The target is the sulfurtransferase TusA from Succinivibrionaceae, and the binder is a nanobody, with residues in both counted straight along the chains shown here.

Target sequence: MSTYQLDARTLRCPEPLMLLKAKMRTIAPGDTVELLSDDPVSARDVPAYCQFIGHILIATPSSEHPHRYVVQKKSS
Starting nanobody: QVQLQESGGGLVQPGGSLRLSCAASGSFSFLLRMGWYRQAPGKQREQVATIRLGGTTNYADSVKGRFTISRDNAKNTVYLQMNSLKPEDTAVYYCNAKIQTLEDRQEESWGQGTQVTVSS

A model of the two together, with the target as the first chain:
């Protein structure tokens, strides 16, 4: 299980989600991506993408980790 | 590496039009932002227009209403339609791209520049 980091801060819709989608296509099932996005739209886009595809949304931004989303690729 | 190939520069009379093109080639995941900058003799390089992957544009005040930037993502090409050209638009125009590399890094690339001359 590998963890990848994508820093998309300063990017704006649809760019953060496009980068996330592209990375998710290249990684193995069970791998995780840590996306950093300061675009307010990502708070809607990232959860919606995970729900639609079936990826696991492990984390969303918090006071300890602002701008961070953690997404795990579905096993199948 | 990304290479930017510019075309469309030249000599034109005031009030005329030119269309600049810039095609990107090489290895990259995305062209996050493409744009045009210009540098006139004795002046600093300035942003003219940019367009982001999602289509958002930005223009310098001096060109609003006269210049239009567009991009064709399938061809990895950005265009600058320049109408109602003025002598003060005379400059070397540079293509610029902000790129997501295959290694998930962000880099900038510049063209070599194309001369636009507006004179009677």
């Amino acid at each position: 299980m590998s963890t990848y980091q994508l820093d998309a801060r300063t990017l704006r819709c649809p760019e953060p989600l496009m980068l996330l989608k592209a990375k998710m296509r290249t990684i193995a099932p069970g791998d995780t991506v840590e996306l950093l996005s300061d675009d307010p739209v990502s708070a809607r886009d990232v959860p919606a993408y995970c729900q639609f595809i079936g990826h696991i949304l492990i984390a969303t931004p918090s006071s300890e980790h602002p701008h961070r989303y953690v997404v795990q690729k579905k096993s199948s | 590496q990304v290479q930017l190939q510019e075309s469309g520069g030249g000599l034109v009379q005031p009030g005329g039009s030119l269309r600049l093109s810039c095609a990107a080639s090489g290895s990259f995941s995305f062209l996050l932002r493409m744009g045009w900058y210009r540098q006139a003799p004795g002046k600093q390089r300035e942003q003219v227009a940019t367009i982001r992957l999602g289509g958002t544009t930005n223009y310098a005040d001096s060109v609003k209403g006269r210049f239009t930037i567009s991009r064709d993502n399938a061809k990895n090409t950005v265009y600058l339609q320049m109408n109602s050209l003025k002598p003060e638009d005379t400059a070397v125009y540079y293509c610029n791209a902000k790129i997501q590399t295959l290694e998930d890094r962000q880099e900038e690339s510049w063209g070599q520049g194309t001369q636009v001359t507006v004179s009677s």

Every structure and every verdict on binding below came from a structure prediction model; none of it was measured in an assay.

The first mutant carried a single mutation, L32Y, in CDR1. In the starting design L32 made only light contact with the target's L11, E15 and L19. L32Y, within the binding region of the binder, was predicted to disfavor binding to the target, so the starting design remained the best so far. The model no longer settled on a reliable arrangement of the two proteins, so there are no new contacts to read. Tyrosine is larger than leucine and brings a polar hydroxyl, and it may simply have been too bulky for this spot.

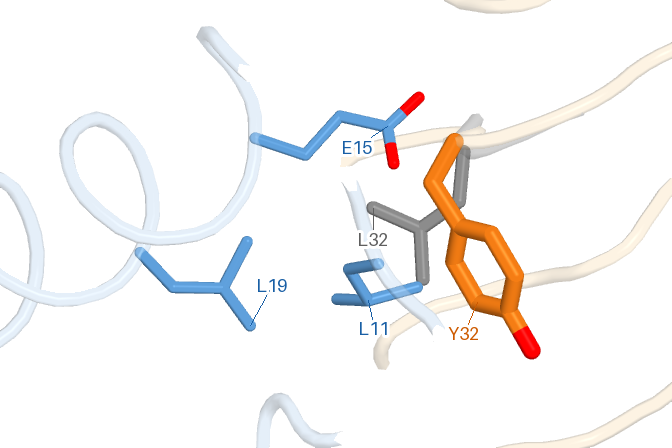
L32Y beside the target's L11, E15 and L19, with the old side chain in gray, the new one in orange and the target's residues in blue. In every panel, a dashed line is a polar contact in that particular model; the text goes by what most predictions agree on, which may be fewer bonds.

The second mutant combined R52Y and L53F in CDR2 with Q100N in CDR3. R52 was a busy residue: its side chain hydrogen-bonded to the backbone of the target's T10, and it packed against the target's E15 while forming a salt bridge with it. L53 lay against the target's E15 and M18, and its backbone hydrogen-bonded to E15. Q100 only grazed the target's L6 and L19. Applied to this binder, the three mutations together were predicted to be detrimental to binding the target, and the starting design stayed in front. Again the model gave no dependable pose. R52Y removes the positive charge that faced the target's acidic E15, which is a plausible cost, though the trio can't be separated.

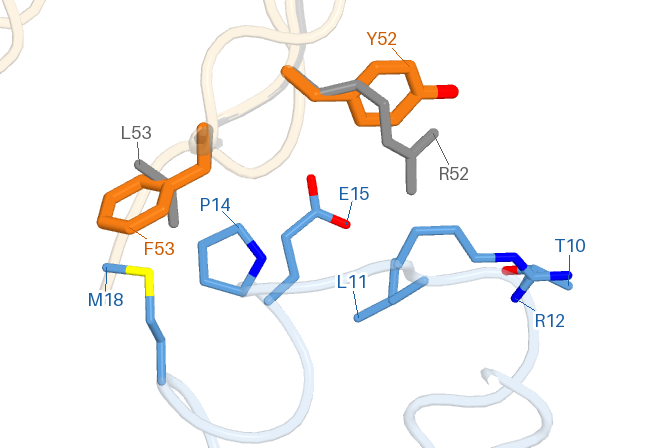
R52Y and L53F near the target's T10, P14, E15 and M18.

Next came L32Y, L53Y and Q106I, again on the starting design. L32 and L53 had the contacts already described, while the side chain of Q106, in CDR3, hydrogen-bonded to the backbone of the target's D7. This mutant was classed, by prediction, as affinity-reducing, and the best design so far did not change. No trustworthy pose came out of it. Isoleucine can't make the hydrogen bond that Q106 made, which may have contributed, but L32Y had already been predicted to hurt on its own.

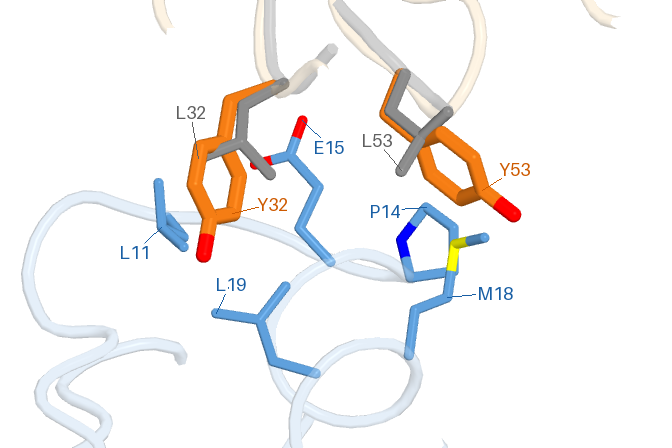
L32Y and L53Y near the target's L11, E15, M18 and L19.

The fourth mutant, L32I, L53V and Q100N, made more modest changes. Two greasy side chains were swapped for other greasy ones at positions that touched the target's L11, E15, M18 and L19, and the lightly placed Q100 was shortened. Together, these mutations within the binding region were predicted to disfavor binding to the target, leaving the starting design as the best so far. The modelled interface was again too uncertain to interpret. Valine is smaller than leucine, so L53V may have left less surface against the target's E15 and M18; nothing here tests that separately.

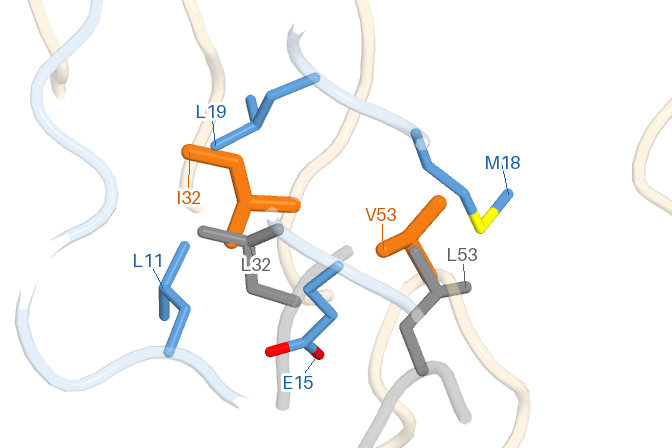
L32I and L53V near the target's L11, E15, M18 and L19.

R52Y returned in the fifth mutant, this time with L53N and Q100I. The starting contacts were the same: R52 on the target's T10 and E15, L53 on E15 and M18, and Q100 lightly against L6 and L19. Applied to this binder, the combination was predicted to be detrimental to binding the target, and it was not carried forward. The pose could not be trusted. The set loses the arginine's charge near E15 and puts a polar asparagine where leucine had packed, and either could matter.

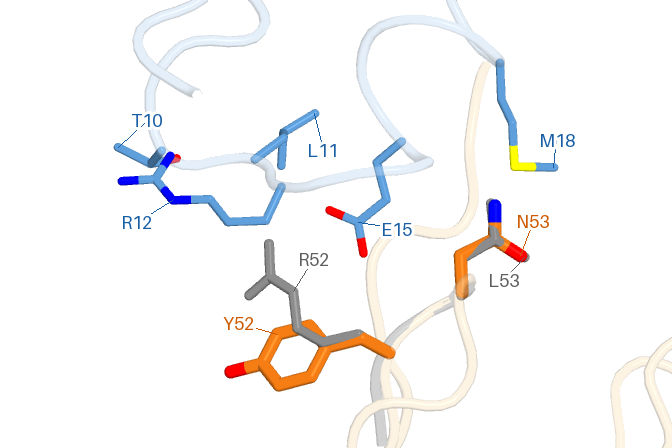
R52Y and L53N near the target's T10, E15 and M18.

The sixth mutant joined F30V in CDR1, R52Y in CDR2 and D104E in CDR3. F30 packed on the target's M18, L19 and A22, R52 held T10 and E15, and D104 packed on the target's L6 and formed a salt bridge with its K23. The predicted classification was affinity-reducing, so the starting design was kept. No clear interface emerged. D104E preserves the negative charge, whereas F30V gives up a large aromatic ring and R52Y a positive charge, so those two look the likelier problems, without proof.

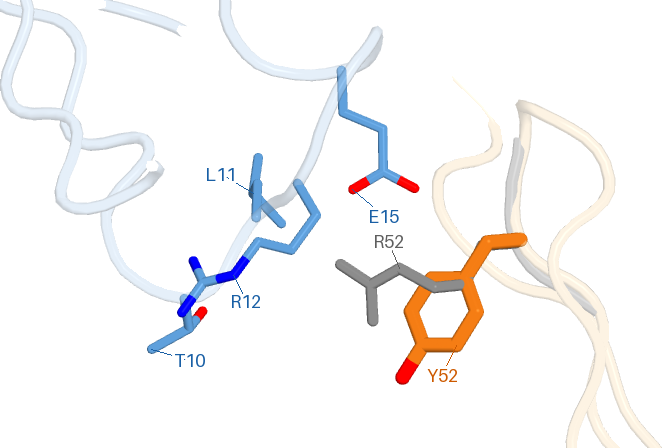
R52Y near the target's T10 and E15.

The seventh mutant went back to one position with L32H. As before, L32 lightly touched the target's L11, E15 and L19. L32H, within the binding region, was predicted to favor binding to the target, and this mutant became the best design so far. The binder shifted in the model. H32 now packed on the target's L19, L53 gained contact with P14 but left M18, and D104 added packing on A22 and K23. There were losses too: F30 moved off A22, and R52 lost its hydrogen bond to the backbone of T10. Histidine's ring is smaller than tyrosine's, which may be why it was accommodated where L32Y was not.

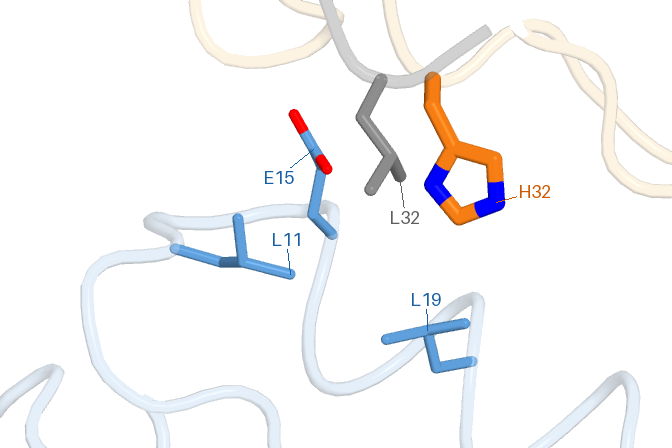
L32H near the target's L11, E15 and L19.

On that new background came S29I, Q100Y and D104F. S29 hydrogen-bonded to the target's R25, Q100 lightly touched L19 and A22, and D104 packed on A22 and K23 while keeping its salt bridge with K23. Applied to this binder, the three mutations together were predicted to be strongly beneficial for binding the target, and they were carried forward. I29 packed on the target's L19 and A22, Y100 on L11 and L19, and F104 on L6, L19, A22 and K23. The pose moved again, bringing F30 and H32 against E15 while H32 gave up its packing on L19. The likely reason is that three polar side chains gave way to larger, greasier ones facing a largely hydrophobic patch, which apparently outweighed the lost salt bridge. How much each contributed is unknown.

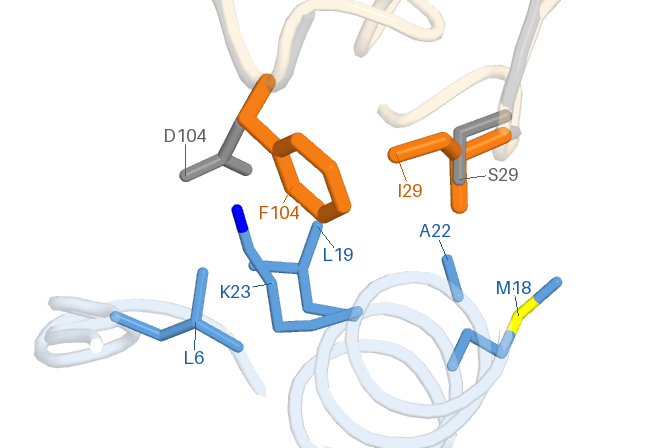
S29I and D104F near the target's L6, L19, A22 and K23.

The ninth mutant brought F30S, H32F and F104D. In the best design so far, F30 packed on the target's E15, M18 and L19, H32 hydrogen-bonded to E15 and packed on it, and F104 covered L6, L19, A22 and K23. The predicted classification was affinity-reducing, by a large margin, and the best design so far was unchanged. The model lost its confident pose. Two aromatic rings were replaced by small polar or charged groups in greasy surroundings, a reasonable explanation for the trio as a whole.

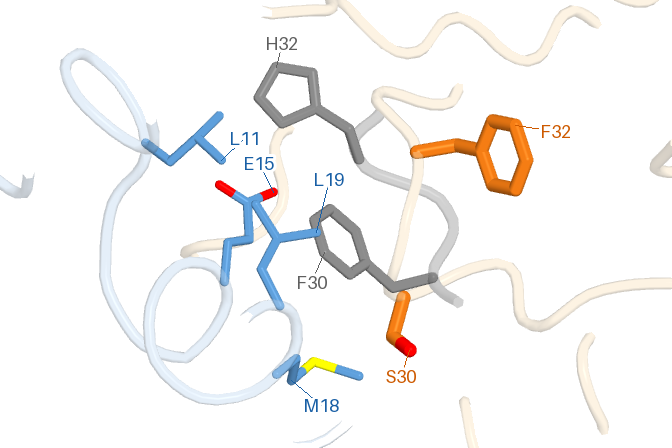
F30S and H32F near the target's E15, M18 and L19.

T101D was tried alone next. T101 sits in CDR3 but made no steady contact with the target. The mutation was predicted to disfavor binding strongly, and it was dropped. D101 made no steady contact either; the only listed change was that I29 no longer packed on the target's L19. That is a thin basis for such a large predicted drop, and the contacts don't really explain it.

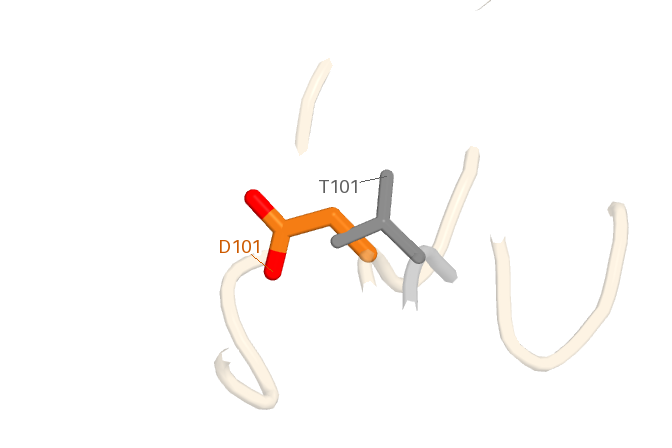
T101D, with no target residue close enough to be drawn.

The eleventh mutant held G54A and T56G in CDR2 and Q106V in CDR3. G54 barely met the target's C13, while T56 had no steady contact, and neither did Q106, whose earlier hydrogen bond to D7 was gone by this stage. Applied to this binder, the set was predicted to be strongly beneficial for binding the target, and it became the best design so far. Yet the direct changes were small: A54 lightly touched R12, C13 and E15, G56 and V106 still made no steady contact, and I29 gained packing on the target's M18. The contacts do not account for the size of the gain, and no single mutation can be credited.

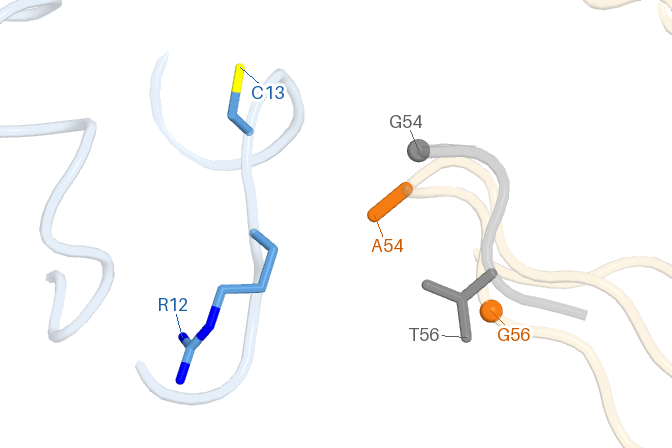
G54A and T56G near the target's R12 and C13.

With that design as the base, the next mutant carried F30V, Y100F and F104I. F30 packed on the target's E15, M18 and L19, Y100 on L11 and L19, and F104 on L6, L19, A22 and K23. It was classed, by prediction, as strongly affinity-reducing, and the best design so far held its place. The pose became unreliable. All three replacements are still hydrophobic, so greasiness alone was evidently not enough; losing two aromatic rings, at 30 and 104, may have been the trouble.

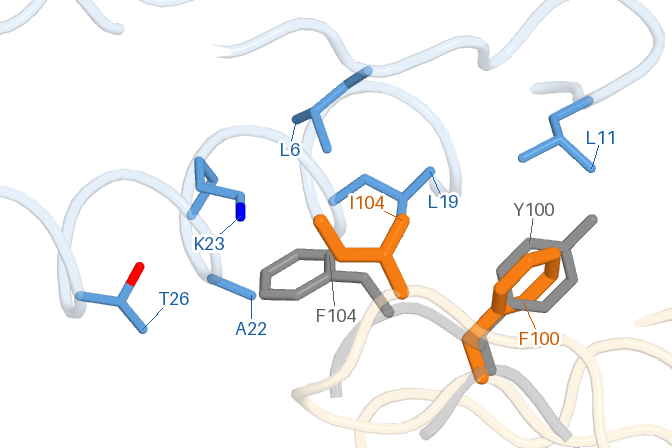
Y100F and F104I near the target's L6, L11, L19, A22 and K23.

F104D then tested position 104 alone, restoring the aspartate of the starting design. F104 had been packing on the target's L6, L19, A22 and K23. Within the binding region, F104D was predicted to disfavor binding strongly, and F104 was retained. No confident arrangement remained. Aspartate could in principle pair with K23 again, but it is small and charged and offers little to L6, L19 and A22, which is probably why it no longer suited this pose.

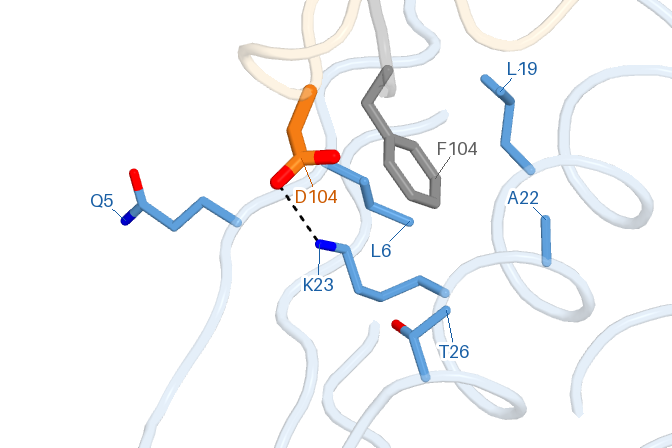
F104D near the target's L6, L19, A22 and K23.

The fourteenth mutant combined I29N, F30L and F104I. I29 packed on the target's M18, L19 and A22, F30 on E15, M18 and L19, and F104 on its usual four residues. Applied to this binder, the mutations were predicted to be highly detrimental to binding the target, so the best design so far stood. Once more the model offered no dependable pose. Putting polar asparagine among M18, L19 and A22 is an obvious suspect, but the two lost aromatic rings could be equally to blame.

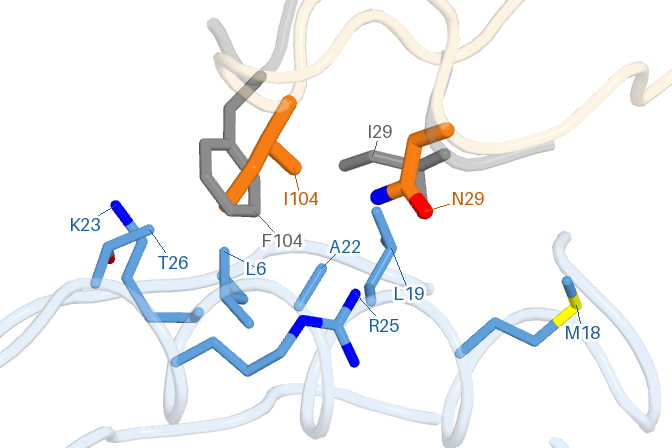
I29N and F104I near the target's L6, M18, L19, A22 and K23.

F104L asked a subtler question at position 104, replacing the aromatic ring with a smaller greasy side chain. F104 touched L6, L19, A22 and K23 of the target. The predicted classification was affinity-reducing, a plain drop rather than a large one, and F104 stayed. L104 packed only on K23, and I29 lost its contact with L19. Leucine is hydrophobic, but it lacks phenylalanine's broad flat ring, which probably explains the thinner coverage.

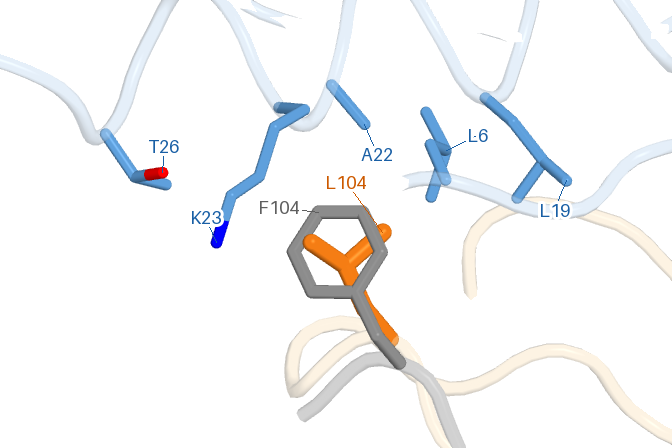
F104L near the target's L6, L19, A22 and K23.

H32L restored the starting residue at position 32. H32 had been hydrogen-bonding to the target's E15. The mutation was predicted to disfavor binding to the target, and H32 was kept. The pose shifted: L32 packed on the target's L11 and L19, R52 packed on R12 and regained a salt bridge with E15, and K98 hydrogen-bonded to T10. Against those gains, I29 lost its packing on M18, L19 and A22. Leucine cannot replace histidine's hydrogen bond to E15, and the new contacts apparently did not make up for the losses.

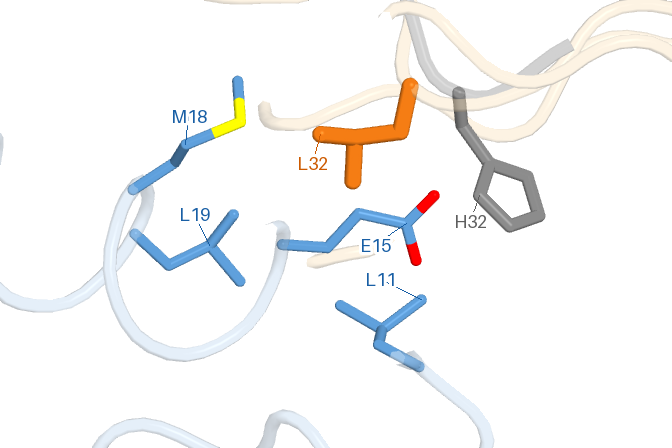
H32L near the target's L11, E15, M18 and L19.

The best design overall was therefore the eleventh mutant, predicted to bind far better than the starting nanobody. It carries S29I, L32H, G54A, T56G, Q100Y, D104F and Q106V.

Final nanobody: QVQLQESGGGLVQPGGSLRLSCAASGSFIFLHRMGWYRQAPGKQREQVATIRLAGGTNYADSVKGRFTISRDNAKNTVYLQMNSLKPEDTAVYYCNAKIYTLEFRVEESWGQGTQVTVSS

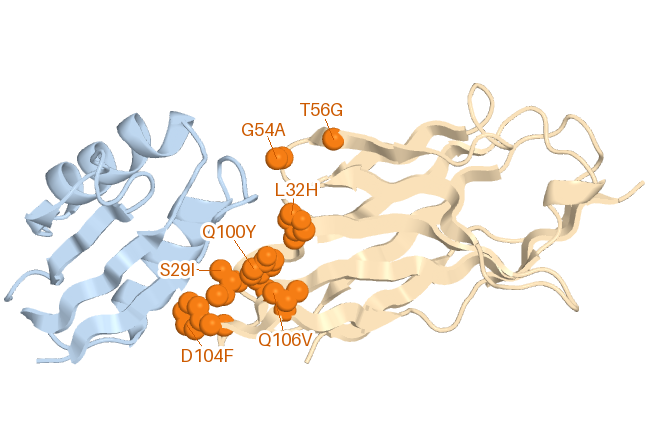
The whole final complex, with the target in pale blue, the binder in pale orange and the side chains that differ from the start as orange spheres.

What the predictions favor for this target is a mostly greasy, aromatic-rich surface with a polar contact at E15. Position 104 is the best tested: phenylalanine spans the target's L6, L19, A22 and K23, while leucine and aspartate each did worse alone, and isoleucine appeared only in failing combinations. At position 32, histidine is favored in both directions, over leucine at the start and again later; tyrosine failed alone.

Other positions carry more doubt, because their mutations came in groups. Phenylalanine at 30 is worth keeping against E15, M18 and L19, since valine, serine and leucine appeared only in mutants that lost ground. Isoleucine at 29 and tyrosine at 100 arrived with the large gain at F104 and make sensible hydrophobic contacts. Leucine at 53, resting on P14 and E15, was never improved upon. R52 is less clear: tyrosine there always accompanied a predicted loss, yet the arginine makes no steady contact in the final design.

The things to avoid are small or charged side chains at 104, polar ones at 29 and 30, and a new acid at 101, even though that residue never touches the target. The G54A, T56G and Q106V set is best kept together until its parts are tested separately.